The target was a type II toxin-antitoxin system HicB family antitoxin from an unclassified member of the Caudoviricetes, the tailed phages. In such systems, the antitoxin holds a partner toxin in check. The sequence used may be one domain of the protein.

Target sequence: MKDSYSTIEVEVLLNEKLQYMGVFGSIRWSEADSCWHGKILGTKHLITYEGDSFEELKRSFKEVVEFTLDRYS

The binder was an antibody Fv, a heavy and a light variable domain.

Starting design: VH: QVQLQQSGPELVKPGASVKMSCKASGYTLADYPIGWVKQRTGQGLEWIGEILPSNGSAYYNEKFKDKATLTADKSSNTAYMQLSSLTSEDSAVYFCARMNISILAAMDYWGQGTTVTVSS VL: DIELTQSPASLSASVGETVTITCRASGNIDNRLAWYQQKQGKSPQLLVYKASRLGDGVPSRFSGSGSGTQYSLKINSLQPEDFGSYYCQHYLSSSDLTFGGGTKLEIK

A model of the two together, with the target as the first chain:
Amino acid sequence: MKDSYSTIEVEVLLNEKLQYMGVFGSIRWSEADSCWHGKILGTKHLITYEGDSFEELKRSFKEVVEFTLDRYS
Amino acid sequence: QVQLQQSGPELVKPGASVKMSCKASGYTLADYPIGWVKQRTGQGLEWIGEILPSNGSAYYNEKFKDKATLTADKSSNTAYMQLSSLTSEDSAVYFCARMNISILAAMDYWGQGTTVTVSS
Amino acid sequence: DIELTQSPASLSASVGETVTITCRASGNIDNRLAWYQQKQGKSPQLLVYKASRLGDGVPSRFSGSGSGTQYSLKINSLQPEDFGSYYCQHYLSSSDLTFGGGTKLEIK
């Protein structure tokens, strides 16, 4: 487990993907729910994140990546 | 529609072992960790551990690592917990619950519980 | 490891009243806290996750708040179906999952 959360920020790659600590995630907008959402790519587990704003989306992505790496890696 | 259906009550003798099941329906077991929780009569909730059915990795509360063994069978969509060397302290209701990593492992669906009674 | 202290241990209230239950963590848990309701003889059900987000189907009279080490569950205008036990739980990734000791909410 890391002793504190990193100050490294989430990267927004050439449209439609987030990257943080070597983990990639999708970026989608839902008209029906009026929110951003996405899922972690390259894993068997279903790990999603969402936010009412893009900044909230990035924060949620960062949170689930950190939780997953700290607890299960 | 998501449901976790646990096996029926168990009456067992001290020193024996018991294995209980938790069958998932309405979703694929391997997509989420399964947590296990103990509740003695009139008492609070204790986390026992969790299993990742996708690869079989299990993570235990230190208090239970020599008591509980967690396994999963992806083909039957079922998780299992075995309790060994039973004593009266092990008499309790045992719950399985789906842990949702997307909400930081909060337990969003719970089984109905399996009651274990260790007779004297 | 992080310990959770719930208060009060028990609480009597009438239908229509508003109550607040608290959960104190021995260290910062960064809003990684859930609340569960357990009615007598039933399994727990998720009420709140991430300290303040309502679970699916949870009535809006429930609300969670707090940050750092201090968290609260508020129940506005109590209904008969709200009586039972309430548990907080942290899920900080670096620690075992821990439940608070519980709060029993009884009808007055």

Residues are numbered sequentially along each chain. Both the structures and the outcomes were computed: a model's judgement of each predicted interface, not a laboratory assay, set every ranking.

In the starting model, the antibody sat across a target loop, Lys44 to Ile47, the adjoining strand residue Thr48, and one face of a helix running from Glu63 to Tyr72. The heavy chain covered the loop and much of the helix. Its Asp31 shared a backbone-to-backbone hydrogen bond with target Leu46, Glu50 formed a salt bridge with target Arg71 and a hydrogen bond with target Tyr72, and Ser102 bonded to target Thr48. Heavy Ile101, Leu104 and Ala105 lay against target Phe67. The light chain held the helix from the other side, with Lys50 paired to target Glu63, and Ser93 and Ser95 near target Asp70 and Arg71.

Each candidate below carried one or two substitutions and was compared with the incumbent, the best design up to that point.

## Candidate 1: heavy position 31

This candidate had glutamate in place of Asp31 on the heavy chain, in the first CDR loop. It ranked far better than the starting design and became the incumbent. Asp31 had rested against target Leu46 and joined it through a backbone-to-backbone hydrogen bond. Glu31 did both as well. The substitution kept the negative charge and lengthened the side chain, but the contacts do not explain so large a gain.

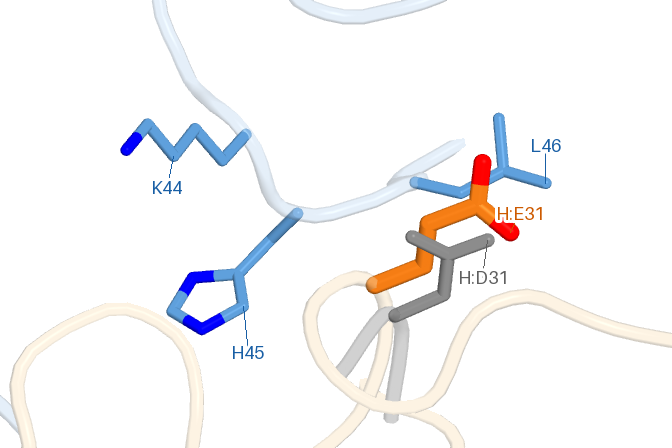
Heavy Asp31 replaced by glutamate, shown with target Lys44, His45 and Leu46; the old side chain is gray, the new one orange and the target's residues blue. Only one of the repeated predictions is pictured each time, with dashes for its possible hydrogen bonds; a bond that most other predictions lack is treated as absent in the text.

## Candidate 2: heavy positions 32 and 102

Two heavy-chain substitutions came together: asparagine in place of Tyr32 and glycine in place of Ser102. The pair ranked far worse, so the incumbent stayed. Tyr32 had lain against target Leu46, and Asn32 kept only a marginal touch. Ser102, in the third CDR loop, had made hydrogen bonds to both the side chain and the backbone of target Thr48. Glycine has no side chain to make them, which probably hurt, but this candidate alone cannot divide the blame between the two positions.

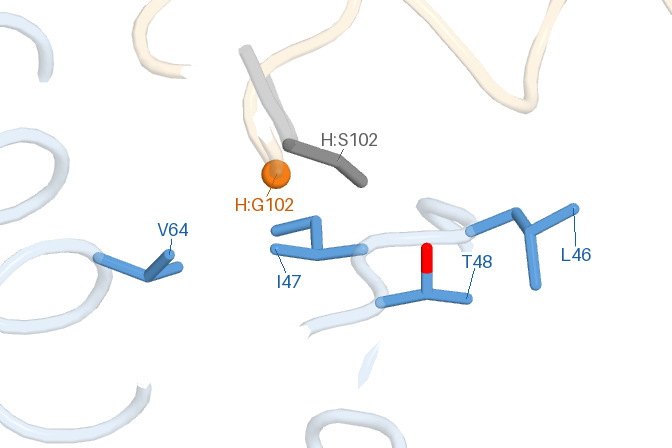
Heavy Ser102 replaced by glycine, shown with target Leu46, Ile47, Thr48 and Val64.

## Candidate 3: heavy position 32

Here serine stood in place of Tyr32 on the heavy chain, with Ser102 intact. The candidate ranked worse than the incumbent, which was retained. Tyr32's contact with target Leu46 disappeared, and Ser32 found no lasting partner on the target. Nearby, heavy Ser54 also lost its contact with target Lys44. A likely reason is size: serine is too small to cover the greasy leucine as the tyrosine ring had.

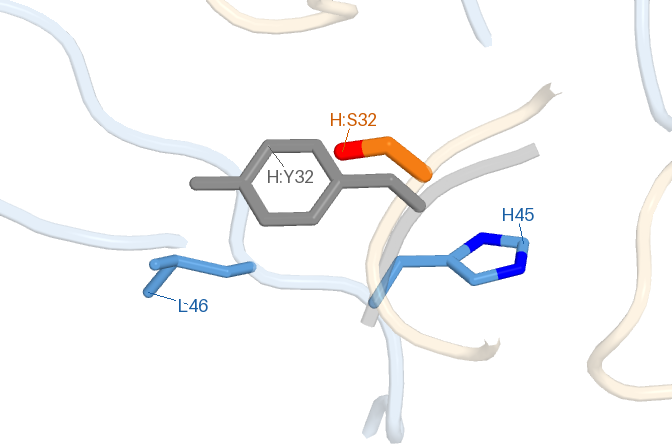
Heavy Tyr32 replaced by serine, shown with target His45 and Leu46.

## Candidate 4: heavy position 102

This time aspartate took the place of Ser102 on the heavy chain. It was predicted to diminish binding greatly, and the incumbent did not change. Ser102 had bonded to target Thr48 through both the threonine's side chain and its backbone. With Asp102, the model did not settle on a trustworthy arrangement, so no replacement contacts can be read. Aspartate is larger than serine and negatively charged, and one or both of these differences may have been poorly tolerated beside Thr48.

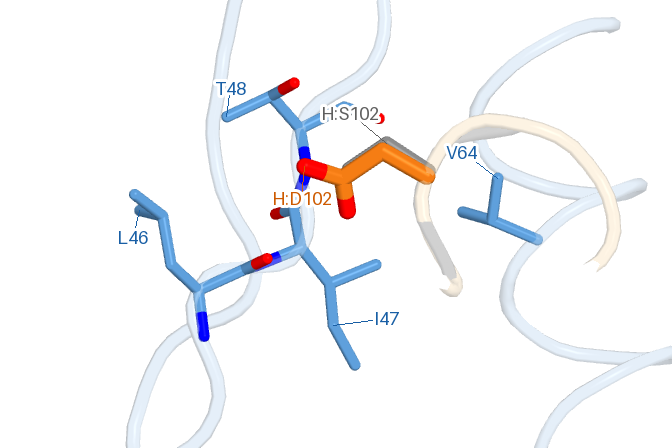
Heavy Ser102 replaced by aspartate, laid onto the earlier design's pose, with target Leu46, Ile47, Thr48 and Val64.

## Candidate 5: heavy position 32

Isoleucine in place of Tyr32 on the heavy chain tested a side chain that was greasy but not aromatic. It ranked far worse, leaving the incumbent in place. Ile32 made no steady contact with the target, whereas Tyr32 had covered Leu46. Some contacts appeared elsewhere: heavy Glu31 reached target His45, heavy Tyr59 met target Arg71, and light Ser93 bonded to target Asp70. These did not rescue the ranking. Greasiness alone, it seems, could not stand in for the broad aromatic ring.

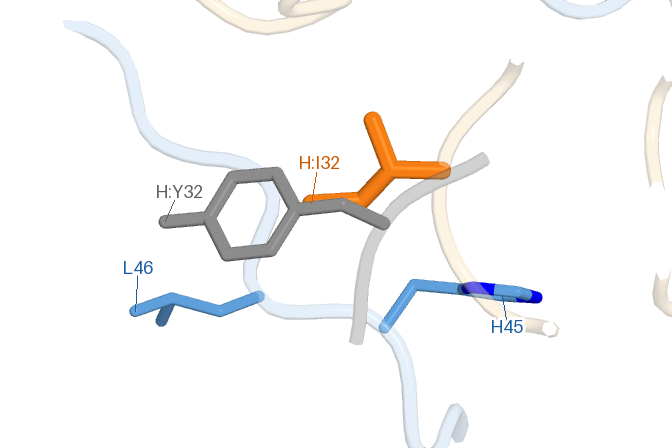
Heavy Tyr32 replaced by isoleucine, shown with target His45 and Leu46.

## Candidate 6: heavy positions 50 and 59

Two substitutions were made in the second heavy CDR loop: leucine in place of Glu50 and methionine in place of Tyr59. Together they ranked far worse, and the incumbent carried on. Glu50 had paired its negative charge with target Arg71 and bonded to target Tyr72, which Tyr59 also touched. The model gave no reliable placement for the altered interface. Leucine has no charge to offer Arg71, a plausible cause of the loss, though the share owed to Tyr59 remains unknown.

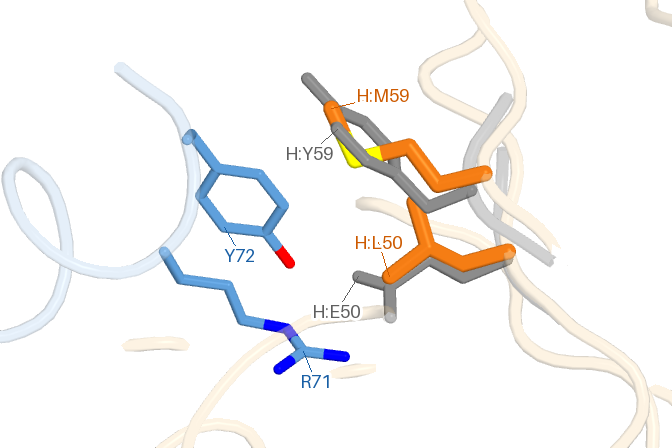
Heavy Glu50 replaced by leucine and heavy Tyr59 by methionine, laid onto the earlier design's pose, with target Arg71 and Tyr72.

## Candidate 7: light position 97

The light chain received phenylalanine in place of Leu97, in its third CDR loop. This candidate ranked better and became the new incumbent. Leu97 had touched only target Arg71. Phe97 kept that contact and added one with target Phe67, on the same helix. The larger aromatic side chain probably helped by covering more of this greasy patch.

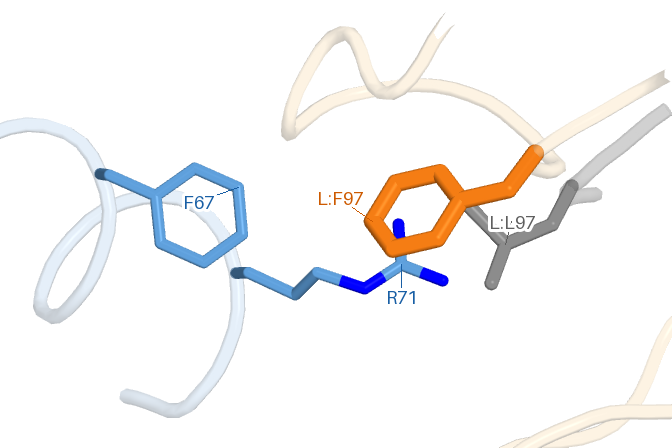
Light Leu97 replaced by phenylalanine, shown with target Phe67 and Arg71.

## Candidate 8: heavy position 52

Aspartate in place of Leu52 on the heavy chain swapped a greasy side chain for a charged one. It ranked about level with the incumbent, which was kept. Leu52 had lain against target His45 and Tyr72. Asp52 gave up Tyr72 but formed a hydrogen bond with His45. Two other contacts faded: heavy Tyr59 with target Tyr72, and light Phe97 with target Phe67. The new polar bond may roughly have offset the lost greasy contact.

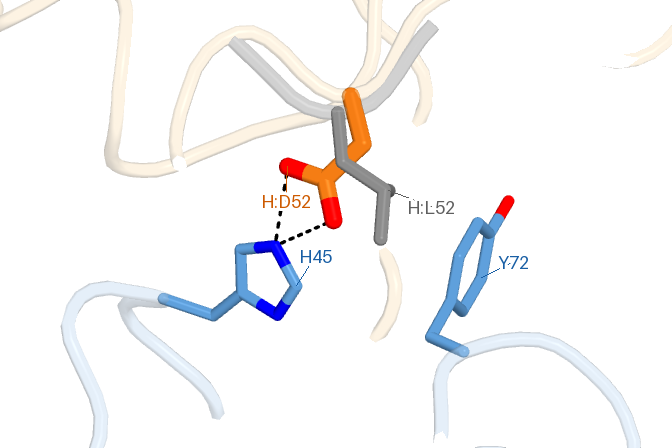
Heavy Leu52 replaced by aspartate, shown with target His45 and Tyr72.

## Candidate 9: heavy position 99

In the third heavy CDR loop, leucine was put in place of Met99. The predicted effect was negligible, and the incumbent stayed. Met99 had only grazed target Tyr72, and Leu99 did the same. The two side chains are both greasy and similar in size, so a small effect at the edge of the contact area is unsurprising.

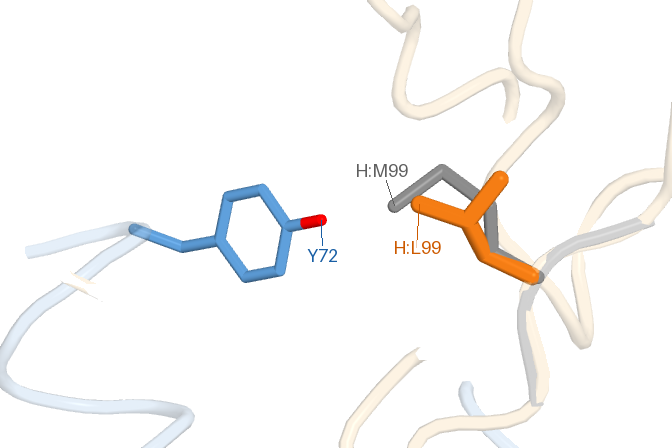
Heavy Met99 replaced by leucine, shown with target Tyr72.

## Candidate 10: heavy position 52

Position 52 of the heavy chain was tried again, now with phenylalanine in place of Leu52. This was predicted to diminish binding sharply, so the incumbent was unchanged. Phe52 still touched target His45 and Tyr72, just as Leu52 had. The differences lay around it: heavy Pro33 came away from target Tyr72, light Phe97 from target Phe67, and the backbone of light Ser93 lost its hydrogen bond to target Arg71. The bulkier ring may have disturbed the fit of its neighbors.

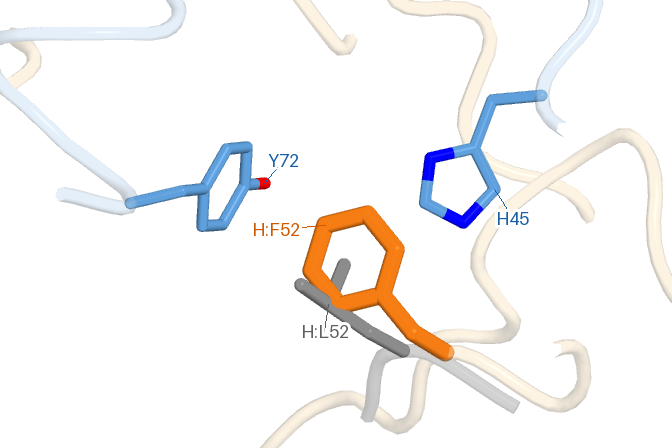
Heavy Leu52 replaced by phenylalanine, shown with target His45 and Tyr72.

## Candidate 11: heavy position 32 and light position 91

This candidate combined phenylalanine in place of heavy Tyr32 with leucine in place of light Tyr91. The pair ranked better and became the incumbent. Phe32 covered target Leu46 as Tyr32 had, while Leu91, like Tyr91, only grazed target Phe67. Heavy Ile101 lost its contact with Phe67. Phenylalanine keeps the aromatic ring and drops the polar hydroxyl, which may suit greasy Leu46, but the contacts do not show which substitution brought the gain.

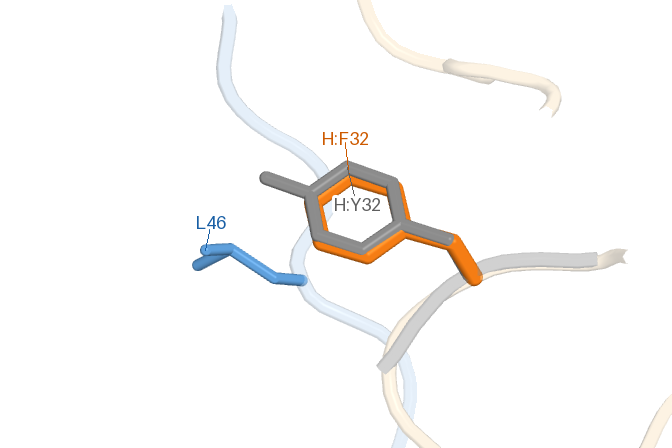
Heavy Tyr32 replaced by phenylalanine, shown with target Leu46.

## Candidate 12: light position 91

On the light chain, glutamine went in place of the newly acquired Leu91. It ranked far worse, and the incumbent held. Gln91 actually gained contacts of its own, including a hydrogen bond to target Arg71. Meanwhile, heavy Pro33, Glu50 and Ile101 all lost their contact with the ring of target Tyr72. The likeliest reading is that one new polar bond did not repay the packing lost across the interface.

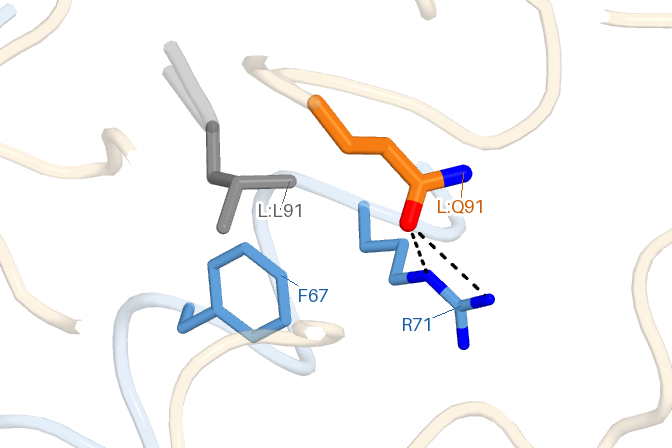
Light Leu91 replaced by glutamine, shown with target Phe67 and Arg71.

## Candidate 13: heavy position 31

Alanine in place of Glu31 cut the heavy-chain side chain back to a stub. The candidate ranked on a par with the incumbent, which was not replaced. Ala31 lost the side-chain contact with target Leu46 but kept the backbone-to-backbone hydrogen bond. That suggests the glutamate's charge and length mattered little in this version of the design, leaving the earlier gain from Asp31 to Glu31 still unexplained.

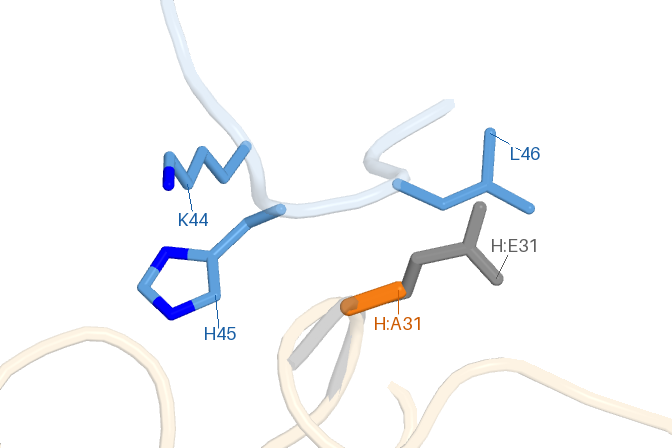
Heavy Glu31 replaced by alanine, shown with target Lys44, His45 and Leu46.

## Candidate 14: heavy position 50

Phenylalanine in place of Glu50 changed this heavy-chain position on its own. It ranked far worse, and the incumbent remained. Glu50 had held target Arg71 by a salt bridge and target Tyr72 by a hydrogen bond. With Phe50, the model offered no dependable arrangement. An uncharged ring cannot form a salt bridge with Arg71, which probably accounts for much of the predicted loss.

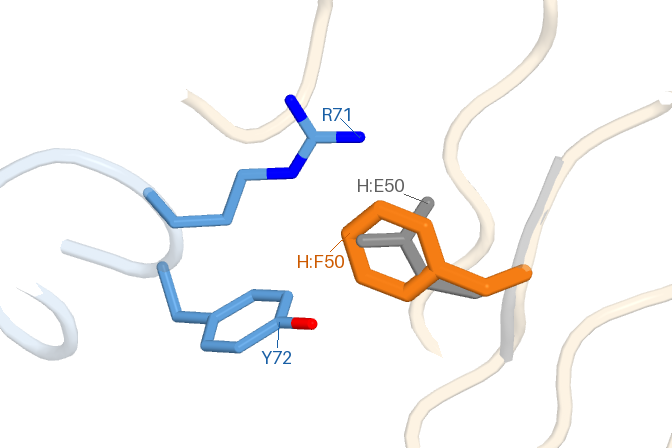
Heavy Glu50 replaced by phenylalanine, laid onto the earlier design's pose, with target Arg71 and Tyr72.

## Candidate 15: heavy position 102 and light position 93

Leucine in place of heavy Ser102 was paired with asparagine in place of light Ser93. The two together ranked far worse, so the incumbent stood. Ser102 had its hydrogen bonds to target Thr48. Ser93 had touched target Phe67, bonded to target Asp70, and reached Arg71 through its backbone. Neither new residue could be placed with confidence. Leucine cannot make the side-chain hydrogen bonds that serine made, a likely contributor, but the effect of Asn93 cannot be separated.

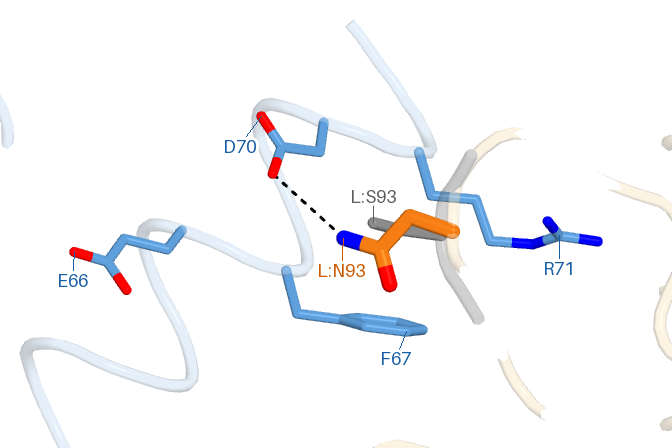
Light Ser93 replaced by asparagine, shown with target Glu66, Phe67, Asp70 and Arg71.

## The best design

The overall best was candidate 11, predicted to be far better than the starting design. It carried heavy Glu31 and Phe32, and light Leu91 and Phe97.

Final design: VH: QVQLQQSGPELVKPGASVKMSCKASGYTLAEFPIGWVKQRTGQGLEWIGEILPSNGSAYYNEKFKDKATLTADKSSNTAYMQLSSLTSEDSAVYFCARMNISILAAMDYWGQGTTVTVSS VL: DIELTQSPASLSASVGETVTITCRASGNIDNRLAWYQQKQGKSPQLLVYKASRLGDGVPSRFSGSGSGTQYSLKINSLQPEDFGSYYCQHLLSSSDFTFGGGTKLEIK

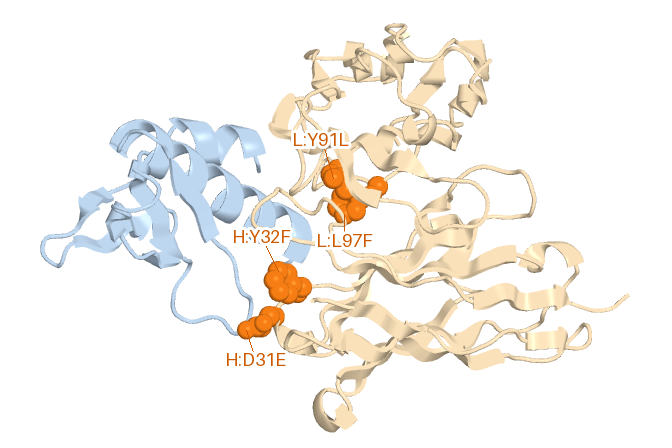
The whole final complex, with the target pale blue, the binder pale orange, and the side chains that differ from the start shown as orange spheres.

## What this target wants from a binder

The predictions favor a polar anchor at each end of the site, with greasy and aromatic side chains between them. At heavy position 50, glutamate answers the positive charge of target Arg71; phenylalanine there was strongly disfavored, as was leucine in a paired change. At heavy position 102, the small, hydroxyl-bearing serine suits target Thr48. Aspartate failed alone, while glycine and leucine failed in company with other substitutions.

Heavy position 32 favors an aromatic ring over target Leu46. Serine and isoleucine both ranked lower, and phenylalanine did well, though only alongside a second substitution. Heavy position 52 accepts leucine or aspartate but not the bulkier phenylalanine. At heavy position 31, the backbone bond to Leu46 persisted with every side chain tried; glutamate outranked aspartate, yet alanine later matched glutamate.

On the light chain, phenylalanine at position 97 is favored against target Phe67 and Arg71, and leucine is preferred to glutamine at position 91. Serine at position 93 is best left alone, although its replacement was never tested singly. Light Lys50, opposite target Glu63, and heavy Leu104, against the greasy face of the helix, look useful from their contacts but were not varied. Heavy Lys74 sits near target Lys44, a like-charge pairing that was also left untested.

Above all, the predictions warn against trading the packing around target Tyr72 for a single new polar bond.